Client: My target is 15-hydroxyprostaglandin dehydrogenase [NAD(+)] from Euthyneura.

Target sequence: MELSGKVVFITGAAQGLGKGYTEALLEKGAKVFFGDVNSTVGLATLTELQERFGEANVRFVAFDVTNHQQFKDAFALAVTEFGHVDIMVNNAGIMNEAKWELMISINFVSNLH

Starting nanobody, numbered sequentially: QVQLVESGGGLVQAGGSLRLSCAASGSISSINSMGWYRQAPGKQRELVAAIFSSGLIYYADSVKGRFTISRDNAKNTVYLQMNSLKPGDTAVYYCNLKDEPYDGLDDYWGQGTQVTVSS

Predicted structure:
Amino acid sequence: MELSGKVVFITGAAQGLGKGYTEALLEKGAKVFFGDVNSTVGLATLTELQERFGEANVRFVAFDVTNHQQFKDAFALAVTEFGHVDIMVNNAGIMNEAKWELMISINFVSNLH
Amino acid sequence: QVQLVESGGGLVQAGGSLRLSCAASGSISSINSMGWYRQAPGKQRELVAAIFSSGLIYYADSVKGRFTISRDNAKNTVYLQMNSLKPGDTAVYYCNLKDEPYDGLDDYWGQGTQVTVSS
């Protein structure tokens, strides 16, 4: 409930710690648009999370975070699908976007497990 | 101004295929993306598929594996190949072009083409 109405864009989130952060954000009431280079694992994670949290609350796109234009396009998709992005979680690498002035530390999300 | 003309809609039986086309013309600066949205009666318009100049392609989950988006850059034309159509795919399909003229993103829409899938 603390994150109800918040939209999170998170990278490197198909598995491992990134998946764990995505789950914790969804449990807090956030909507999550997540990305990963691994399309197969990402689609499997998407299916699981949509079943648990609802199709309207989580989306996935496969993209390469090292391709700056693909990263920009993936972010634009998150805005298209959810109307805005409030929080960016820099799990796969360093990202600094001027439109996103709120960051939730990975330590905050990890305390939810 | 940019004009988008959709074609290829129509009536088809479930399990059938259609190919939508959308040709863009006018004062186009630098296309960021082209794509397809759809809206069924009483529903919100939803993104179906998008193809970006970066090479990124996105599909809504409900159409993944059945629909394929492609673009002919020389003609500024985007296509949506729709296979294994289901009655739930019935909607007006709208072409979308996002043009990035410098420091903005201009959003253009077609008038829509009806797709009806009968059981």
């Amino acid at each position: 409930m603390e994150l109800s109405g918040k939209v999170v864009f998170i990278t490197g989130a198909a598995q491992g710690l990134g998946k764990g952060y995505t789950e914790a954000l969804l449990e807090k009431g956030a909507k999550v648009f997540f990305g990963d280079v691994n399309s197969t694992v990402g689609l499997a994670t998407l299916t699981e999370l949509q079943e648990r949290f609802g199709e309207a609350n989580v989306r996935f796109v496969a993209f390469d975070v090292t391709n700056h234009q693909q990263f920009k396009d993936a972010f634009a998709l998150a805005v298209t699908e959810f109307g805005h992005v409030d929080i960016m979680v820099n799990n796969a690498g360093i990202m600094n976007e001027a439109k996103w002035e709120l960051m939730i530390s990975i330590n905050f999300v990890s305390n939810l497990h | 101004q940019v004009q988008l003309v959709e074609s290829g809609g129509g009536l088809v039986q479930a399990g059938g295929s259609l190919r939508l086309s959308c040709a863009a013309s006018g004062s186009i600066s630098s296309i960021n993306s082209m794509g397809w949205y759809r809206q069924a009666p009483g529903k919100q318009r939803e993104l179906v598929a998008a193809i970006f100049s970066s090479g990124l392609i996105y599909y809504a989950d409900s159409v993944k594996g059945r629909f394929t988006i492609s673009r002919d850059n020389a003609k500024n034309t985007v296509y949506l190949q729709m296979n294994s159509l289901k009655p739930g795919d019935t909607a007006v399909y709208y072409c979308n072009l996002k043009d990035e003229p410098y420091d903005g993103l201009d959003d253009y829409w077609g008038q829509g083409t009806q797709v009806t899938v009968s059981s």

Consultant: Every structure and binding effect here is a model prediction, and none is an experimental finding.

Client: Evaluate F52E in the nanobody's CDR2: is it predicted to be a better binder, a worse one, or equivalent?

Consultant: A far worse binder, by prediction. F52 rests against D73 and L77 on a target helix, whereas the mutant has no reliable docked position. Glutamate probably fails by removing a hydrophobic ring and bringing negative charge close to D73.

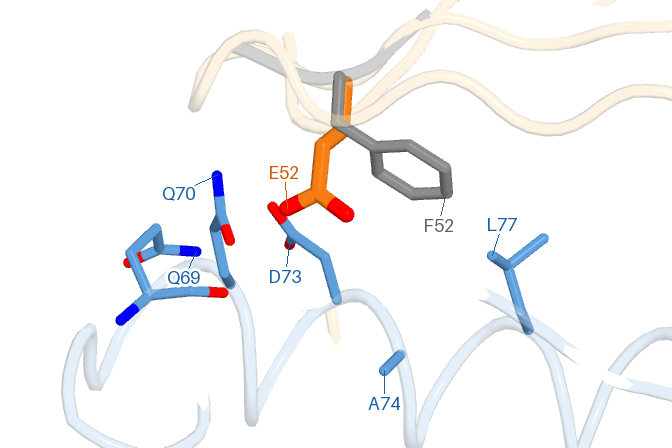
F52E overlaid on the parent's pose near target D73 and L77, with the old side chain gray, the new one orange and target residues blue. Each close-up shows one of several predicted models, with close polar atoms joined by dashes; the description keeps to bonds found in a majority of the models.

Client: Would S53H, also in CDR2, tighten or loosen the modelled grip?

Consultant: Tighten it, in the model, so this mutant becomes the parent sequence. S53 has no consistent contact, while histidine reaches target Q69. The nanobody also shifts: F52 picks up target A76, and S54 adds packing and a backbone hydrogen bond to target D73. Binder N32 and D61 lose hydrogen bonds to D73 and Q50, respectively, and binder Y58 leaves V61. The gain may owe as much to this reseating as to histidine itself.

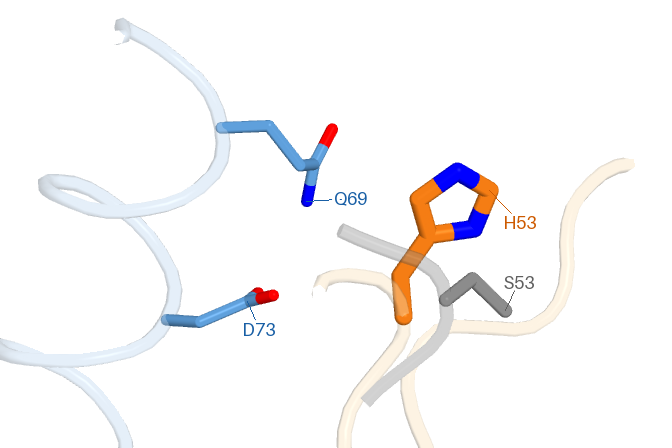
S53H beside target Q69 and D73.

Client: Is L56I in CDR2 something I'd regret ordering, going by predicted binding?

Consultant: No, predicted binding improves greatly, and the substitution is carried forward. Leucine lies against target V61, D73 and A74. Isoleucine keeps these and adds L77, while the binder's H53 gains a backbone hydrogen bond to D73. The two side chains are isomers, so shape is the likely explanation: branching nearer the backbone seems to suit this hydrophobic patch between strand and helix.

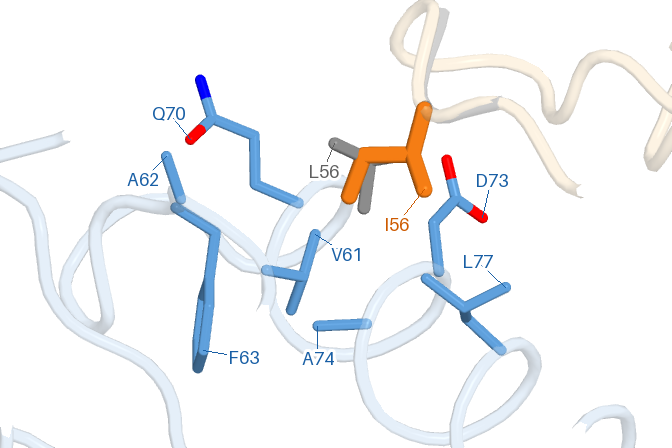
L56I among target V61, D73, A74 and L77.

Client: Is it correct to say that the F52L mutant outperforms the parent sequence in predicted binding?

Consultant: No, it is predicted to underperform badly. F52 now covers target D73, A76 and L77, and with leucine the model finds no dependable pose. Hydrophobicity alone appears insufficient here, perhaps because leucine lacks the broad, flat face of a ring.

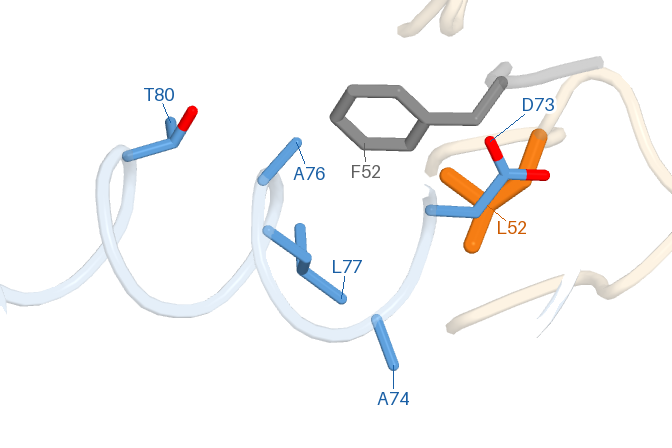
F52L near target D73, A76 and L77.

Client: Is modelled complex formation favoured or disfavoured by N32E in CDR1?

Consultant: Neither; the prediction is about the same, and the parent sequence stays. N32 only grazes target K72, and glutamate only grazes A76. An acid might seem a natural partner for that lysine, but no salt bridge appears.

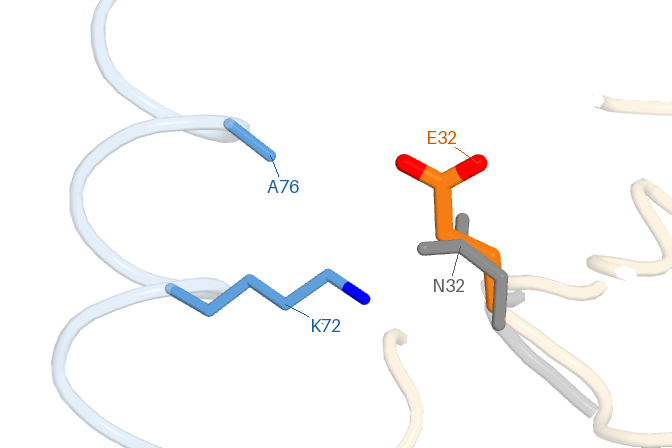
N32E with target K72 and A76.

Client: Take H53R, I56S and Y58L in CDR2, with E100F in CDR3. Is their effect on predicted affinity positive, negative, or null?

Consultant: Strongly negative in the prediction, with no credible complex. In the parent, H53 contacts target Q69 and D73, I56 fills the hydrophobic patch, Y58 lies on L77, T80 and E81, and E100 forms a salt bridge with K72. Shrinking two packing residues and removing a charge pair could all hurt, but their shares cannot be separated.

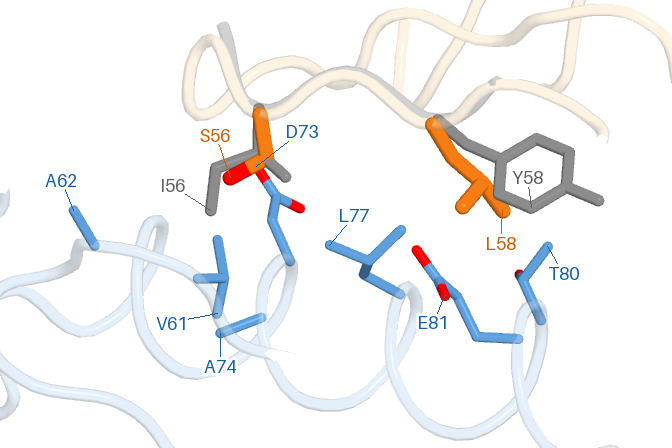
I56S and Y58L overlaid on the parent's pose near target V61, A74, L77, T80 and E81.

Client: How does the model rate N32Y, F52Y, H53V and Y58K together: better, worse, or equivalent?

Consultant: Far worse, and it cannot place the mutant with confidence. N32 has little contact to lose, but F52, H53 and Y58 line the target helix from Q69 to E81. Lysine could in principle pair with E81, yet it gives up the ring lying on L77. With so much changed, this is no verdict on tyrosine at 52 alone.

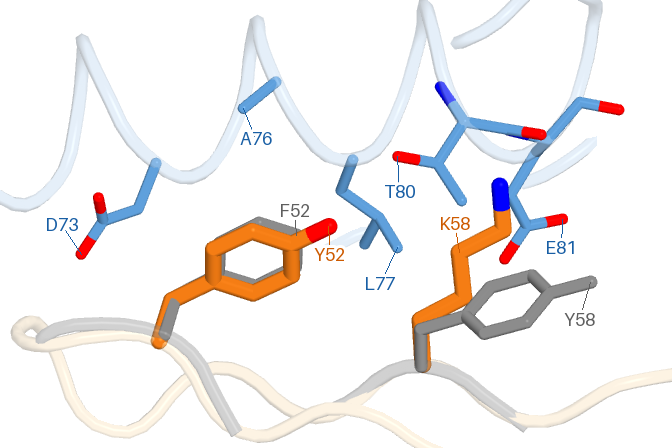
F52Y and Y58K overlaid on the parent's pose near target D73, A76, L77, T80 and E81.

Client: Would N32E, F52W and I57T, plus P101S in CDR3, tighten or loosen the predicted hold?

Consultant: Tighten it, by prediction, and all four enter the parent sequence. Tryptophan keeps the contacts of F52 with target D73, A76 and L77 and extends to T80. On the binder, E32 and S101 have no lasting contact, T57 brushes L77 as isoleucine did, and H53 loses its backbone hydrogen bond to D73. The larger ring is a plausible cause, especially as N32E alone changed little, but no mutant isolates it.

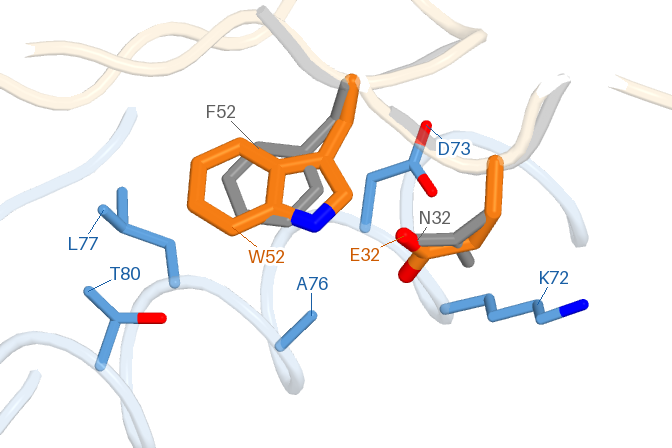
F52W and N32E with target K72, D73, A76, L77 and T80.

Client: Would I regret ordering W52N, S54Q, I56T and Y58F together, as far as predictions go?

Consultant: Probably; predicted binding gets much worse, and no trustworthy pose emerges. W52 and I56 both pack against target L77, and their replacements are smaller and more polar. Glutamine also puts a longer side chain where S54 hydrogen bonds to target D73. Any of these could outweigh whatever comes of removing the hydroxyl from Y58.

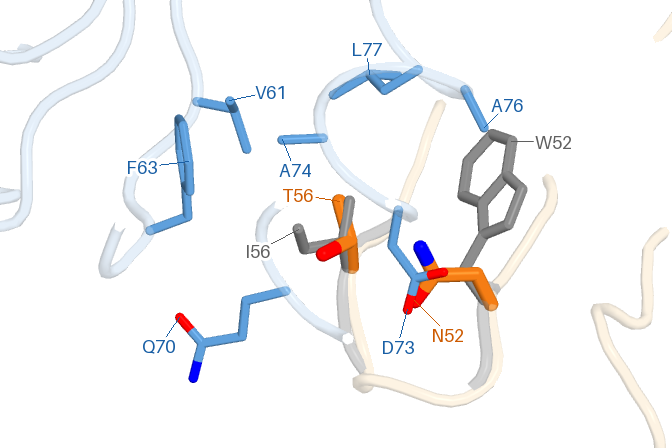
W52N and I56T overlaid on the parent's pose near target V61, D73, A74, A76 and L77.

Client: Does Y58N outperform the parent sequence in modelled binding?

Consultant: No, the model puts it far behind. Tyrosine spans target L77, T80 and E81, while asparagine reaches only L77. The loss spreads along the binder's loop: I56 gains Q70 but loses D73 and L77, and S54 stops packing against D73. The ring therefore seems both to cover the helix and to keep its neighbours seated.

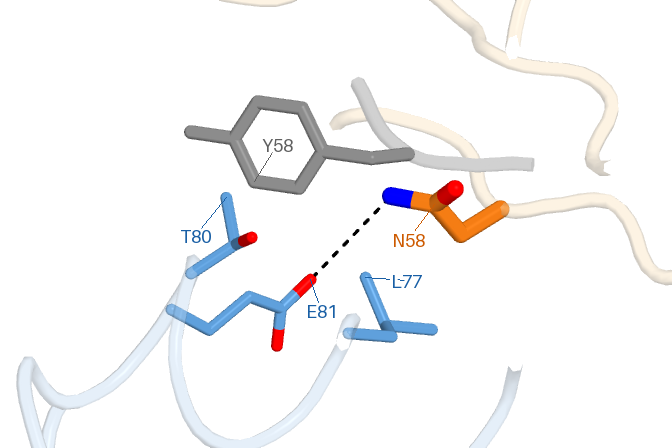
Y58N beside target L77, T80 and E81.

Client: Is the predicted complex favoured or disfavoured by W52R, S54D, I56L and Y58S?

Consultant: Heavily disfavoured; the model settles on no convincing arrangement. The rings at 52 and 58 that cover target L77 and T80 are gone, and 56 returns to the less favoured leucine. Aspartate also puts a negative charge where S54 bonds to target D73. Arginine might pair with that acid, but evidently does not rescue this combination.

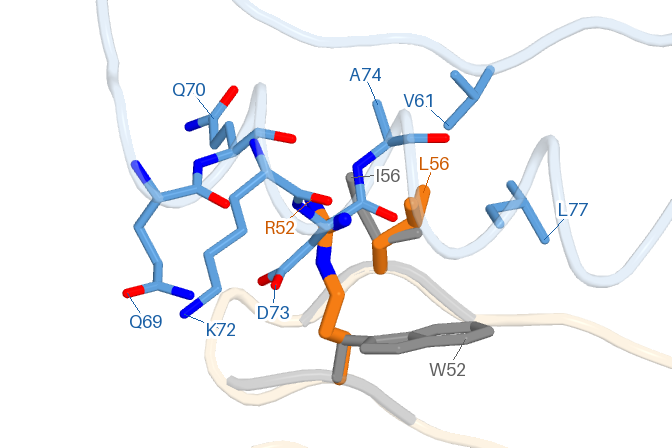
W52R and I56L overlaid on the parent's pose near target V61, D73, A74 and L77.

Client: Is the effect of S54H on computed affinity positive, negative, or null?

Consultant: Negative, and the computed drop is large. S54 nestles against target Q69, Q70 and D73, hydrogen bonding to D73 through both backbone and side chain. The mutant has no well-defined pose. Histidine can form hydrogen bonds too, so I suspect it is too bulky to preserve this close geometry.

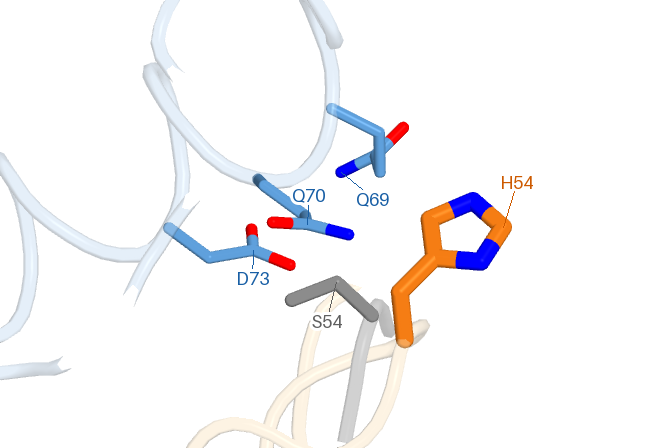
S54H overlaid on the parent's pose near target Q69, Q70 and D73.

Client: Evaluate I56Q: a better, worse, or equivalent predicted binder?

Consultant: A much worse predicted binder, without a reliable docking position. I56 contacts target V61, D73, A74 and L77, a largely nonpolar surface. Burying glutamine's amide there would probably cost its hydrogen bonds to water with little in return.

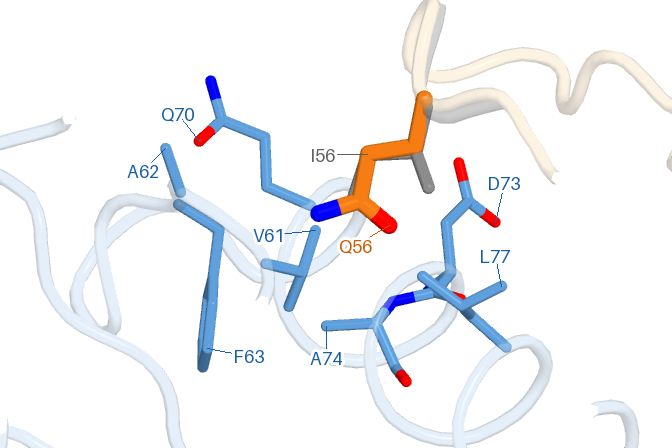
I56Q overlaid on the parent's pose near target V61, D73, A74 and L77.

Client: Would Y58F on its own tighten or loosen the modelled grip?

Consultant: Neither, likely; the prediction is on par, and the parent sequence keeps tyrosine. Phenylalanine lies on the same target residues, L77, T80 and E81. Set beside Y58N, this suggests that the ring matters and the hydroxyl is dispensable. It also points to the other substitutions in the earlier mutant containing Y58F.

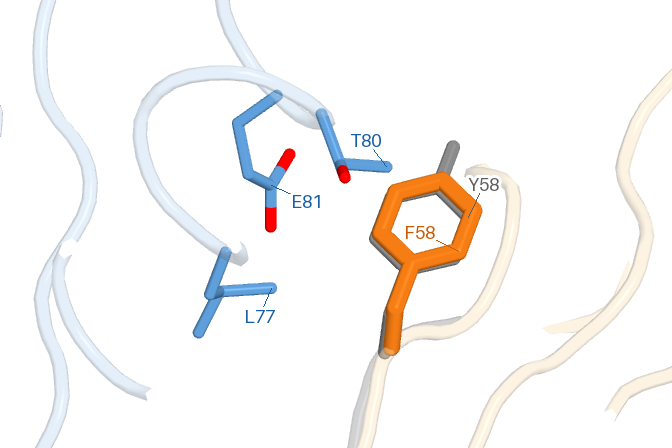
Y58F against target L77, T80 and E81.

Client: On predicted binding, would I regret ordering W52F, I56L, Y58V and E100Y together?

Consultant: Probably; predicted binding falls sharply. The nanobody shifts, and CDR2 loses much of its hold on the target. F52 lacks the D73 contact of tryptophan, L56 only skims L77, V58 retains just L77, and S54 no longer packs against Q69, Q70 or D73.

There are new contacts too. Y100 trades the salt bridge to target K72 for a hydrogen bond to its backbone and packing on K72 and F75. Binder E32 hydrogen bonds to Q69 and touches K72 and A76. These gains apparently cannot make up for a loosened CDR2.

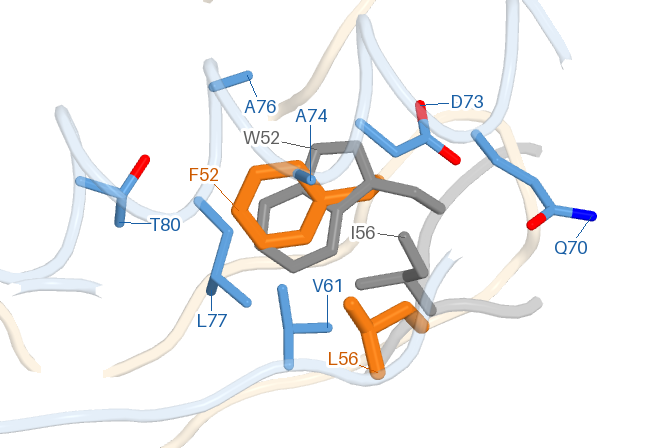
W52F and I56L with target V61, D73, A74, A76, L77 and T80.

Client: Is it correct that the mutant with S54T, I56L, T57L and Y58A outperforms the parent sequence in the model?

Consultant: No, it falls far short in the model and cannot be docked with any certainty. Threonine adds a methyl where S54 sits close to target D73, leucine undoes the favoured branching at 56, and alanine removes the ring over L77, T80 and E81. T57 has only a glancing contact with L77 to lose. Given Y58N and L56I, I suspect positions 58 and 56, though no cause is isolated.

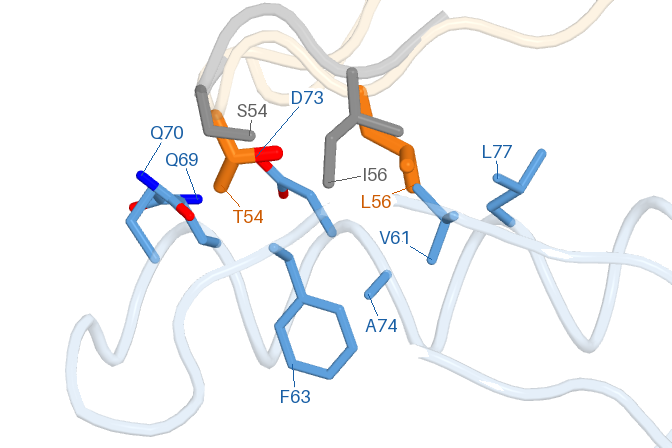
I56L and S54T overlaid on the parent's pose near target V61, Q69, Q70, D73, A74 and L77.

Client: Which design is best overall?

Consultant: The current parent sequence, carrying N32E, F52W, S53H, L56I, I57T and P101S. It is predicted to bind far better than the starting nanobody, and its interface is modelled with confidence.

Final sequence: QVQLVESGGGLVQAGGSLRLSCAASGSISSIESMGWYRQAPGKQRELVAAIWHSGITYYADSVKGRFTISRDNAKNTVYLQMNSLKPGDTAVYYCNLKDESYDGLDDYWGQGTQVTVSS

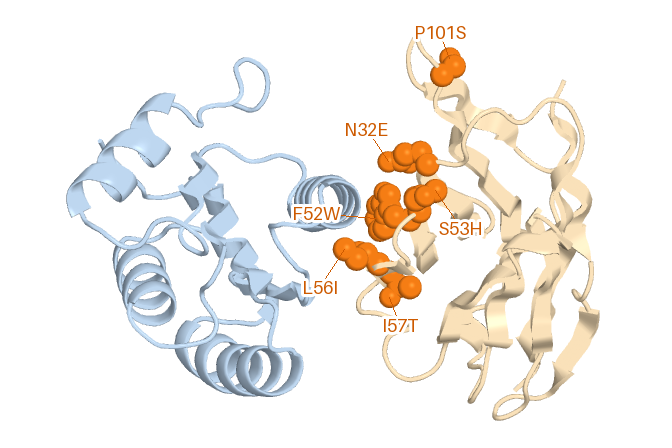
The whole final complex, with the target pale blue, the binder pale orange and side chains that differ from the start as orange spheres.

Client: What does this target want from a binder?

Consultant: The predictions favour a CDR2 fitted closely to the target helix from Q69 to E81, centred on D73 and L77. On the binder, they favour a large ring at 52, tryptophan in the best design, and histidine at 53 against Q69. They prefer a small serine at 54 to hydrogen bond with D73, isoleucine at 56 against V61, A74 and L77, and tyrosine or phenylalanine at 58.

Around that core, binder E100 and D61 form salt bridges with target K72 and R59, although neither is tested alone, and binder K64 sits near the like-charged R59. Positions 32, 57 and 101 make little direct contact.

The predictions argue against losing the rings at 52 or 58, adding bulk at 54, making 56 polar, or placing an acid at 52 beside the target's D73. Even leucine is disfavoured at 52 and 56, so shape seems to count as well as hydrophobicity.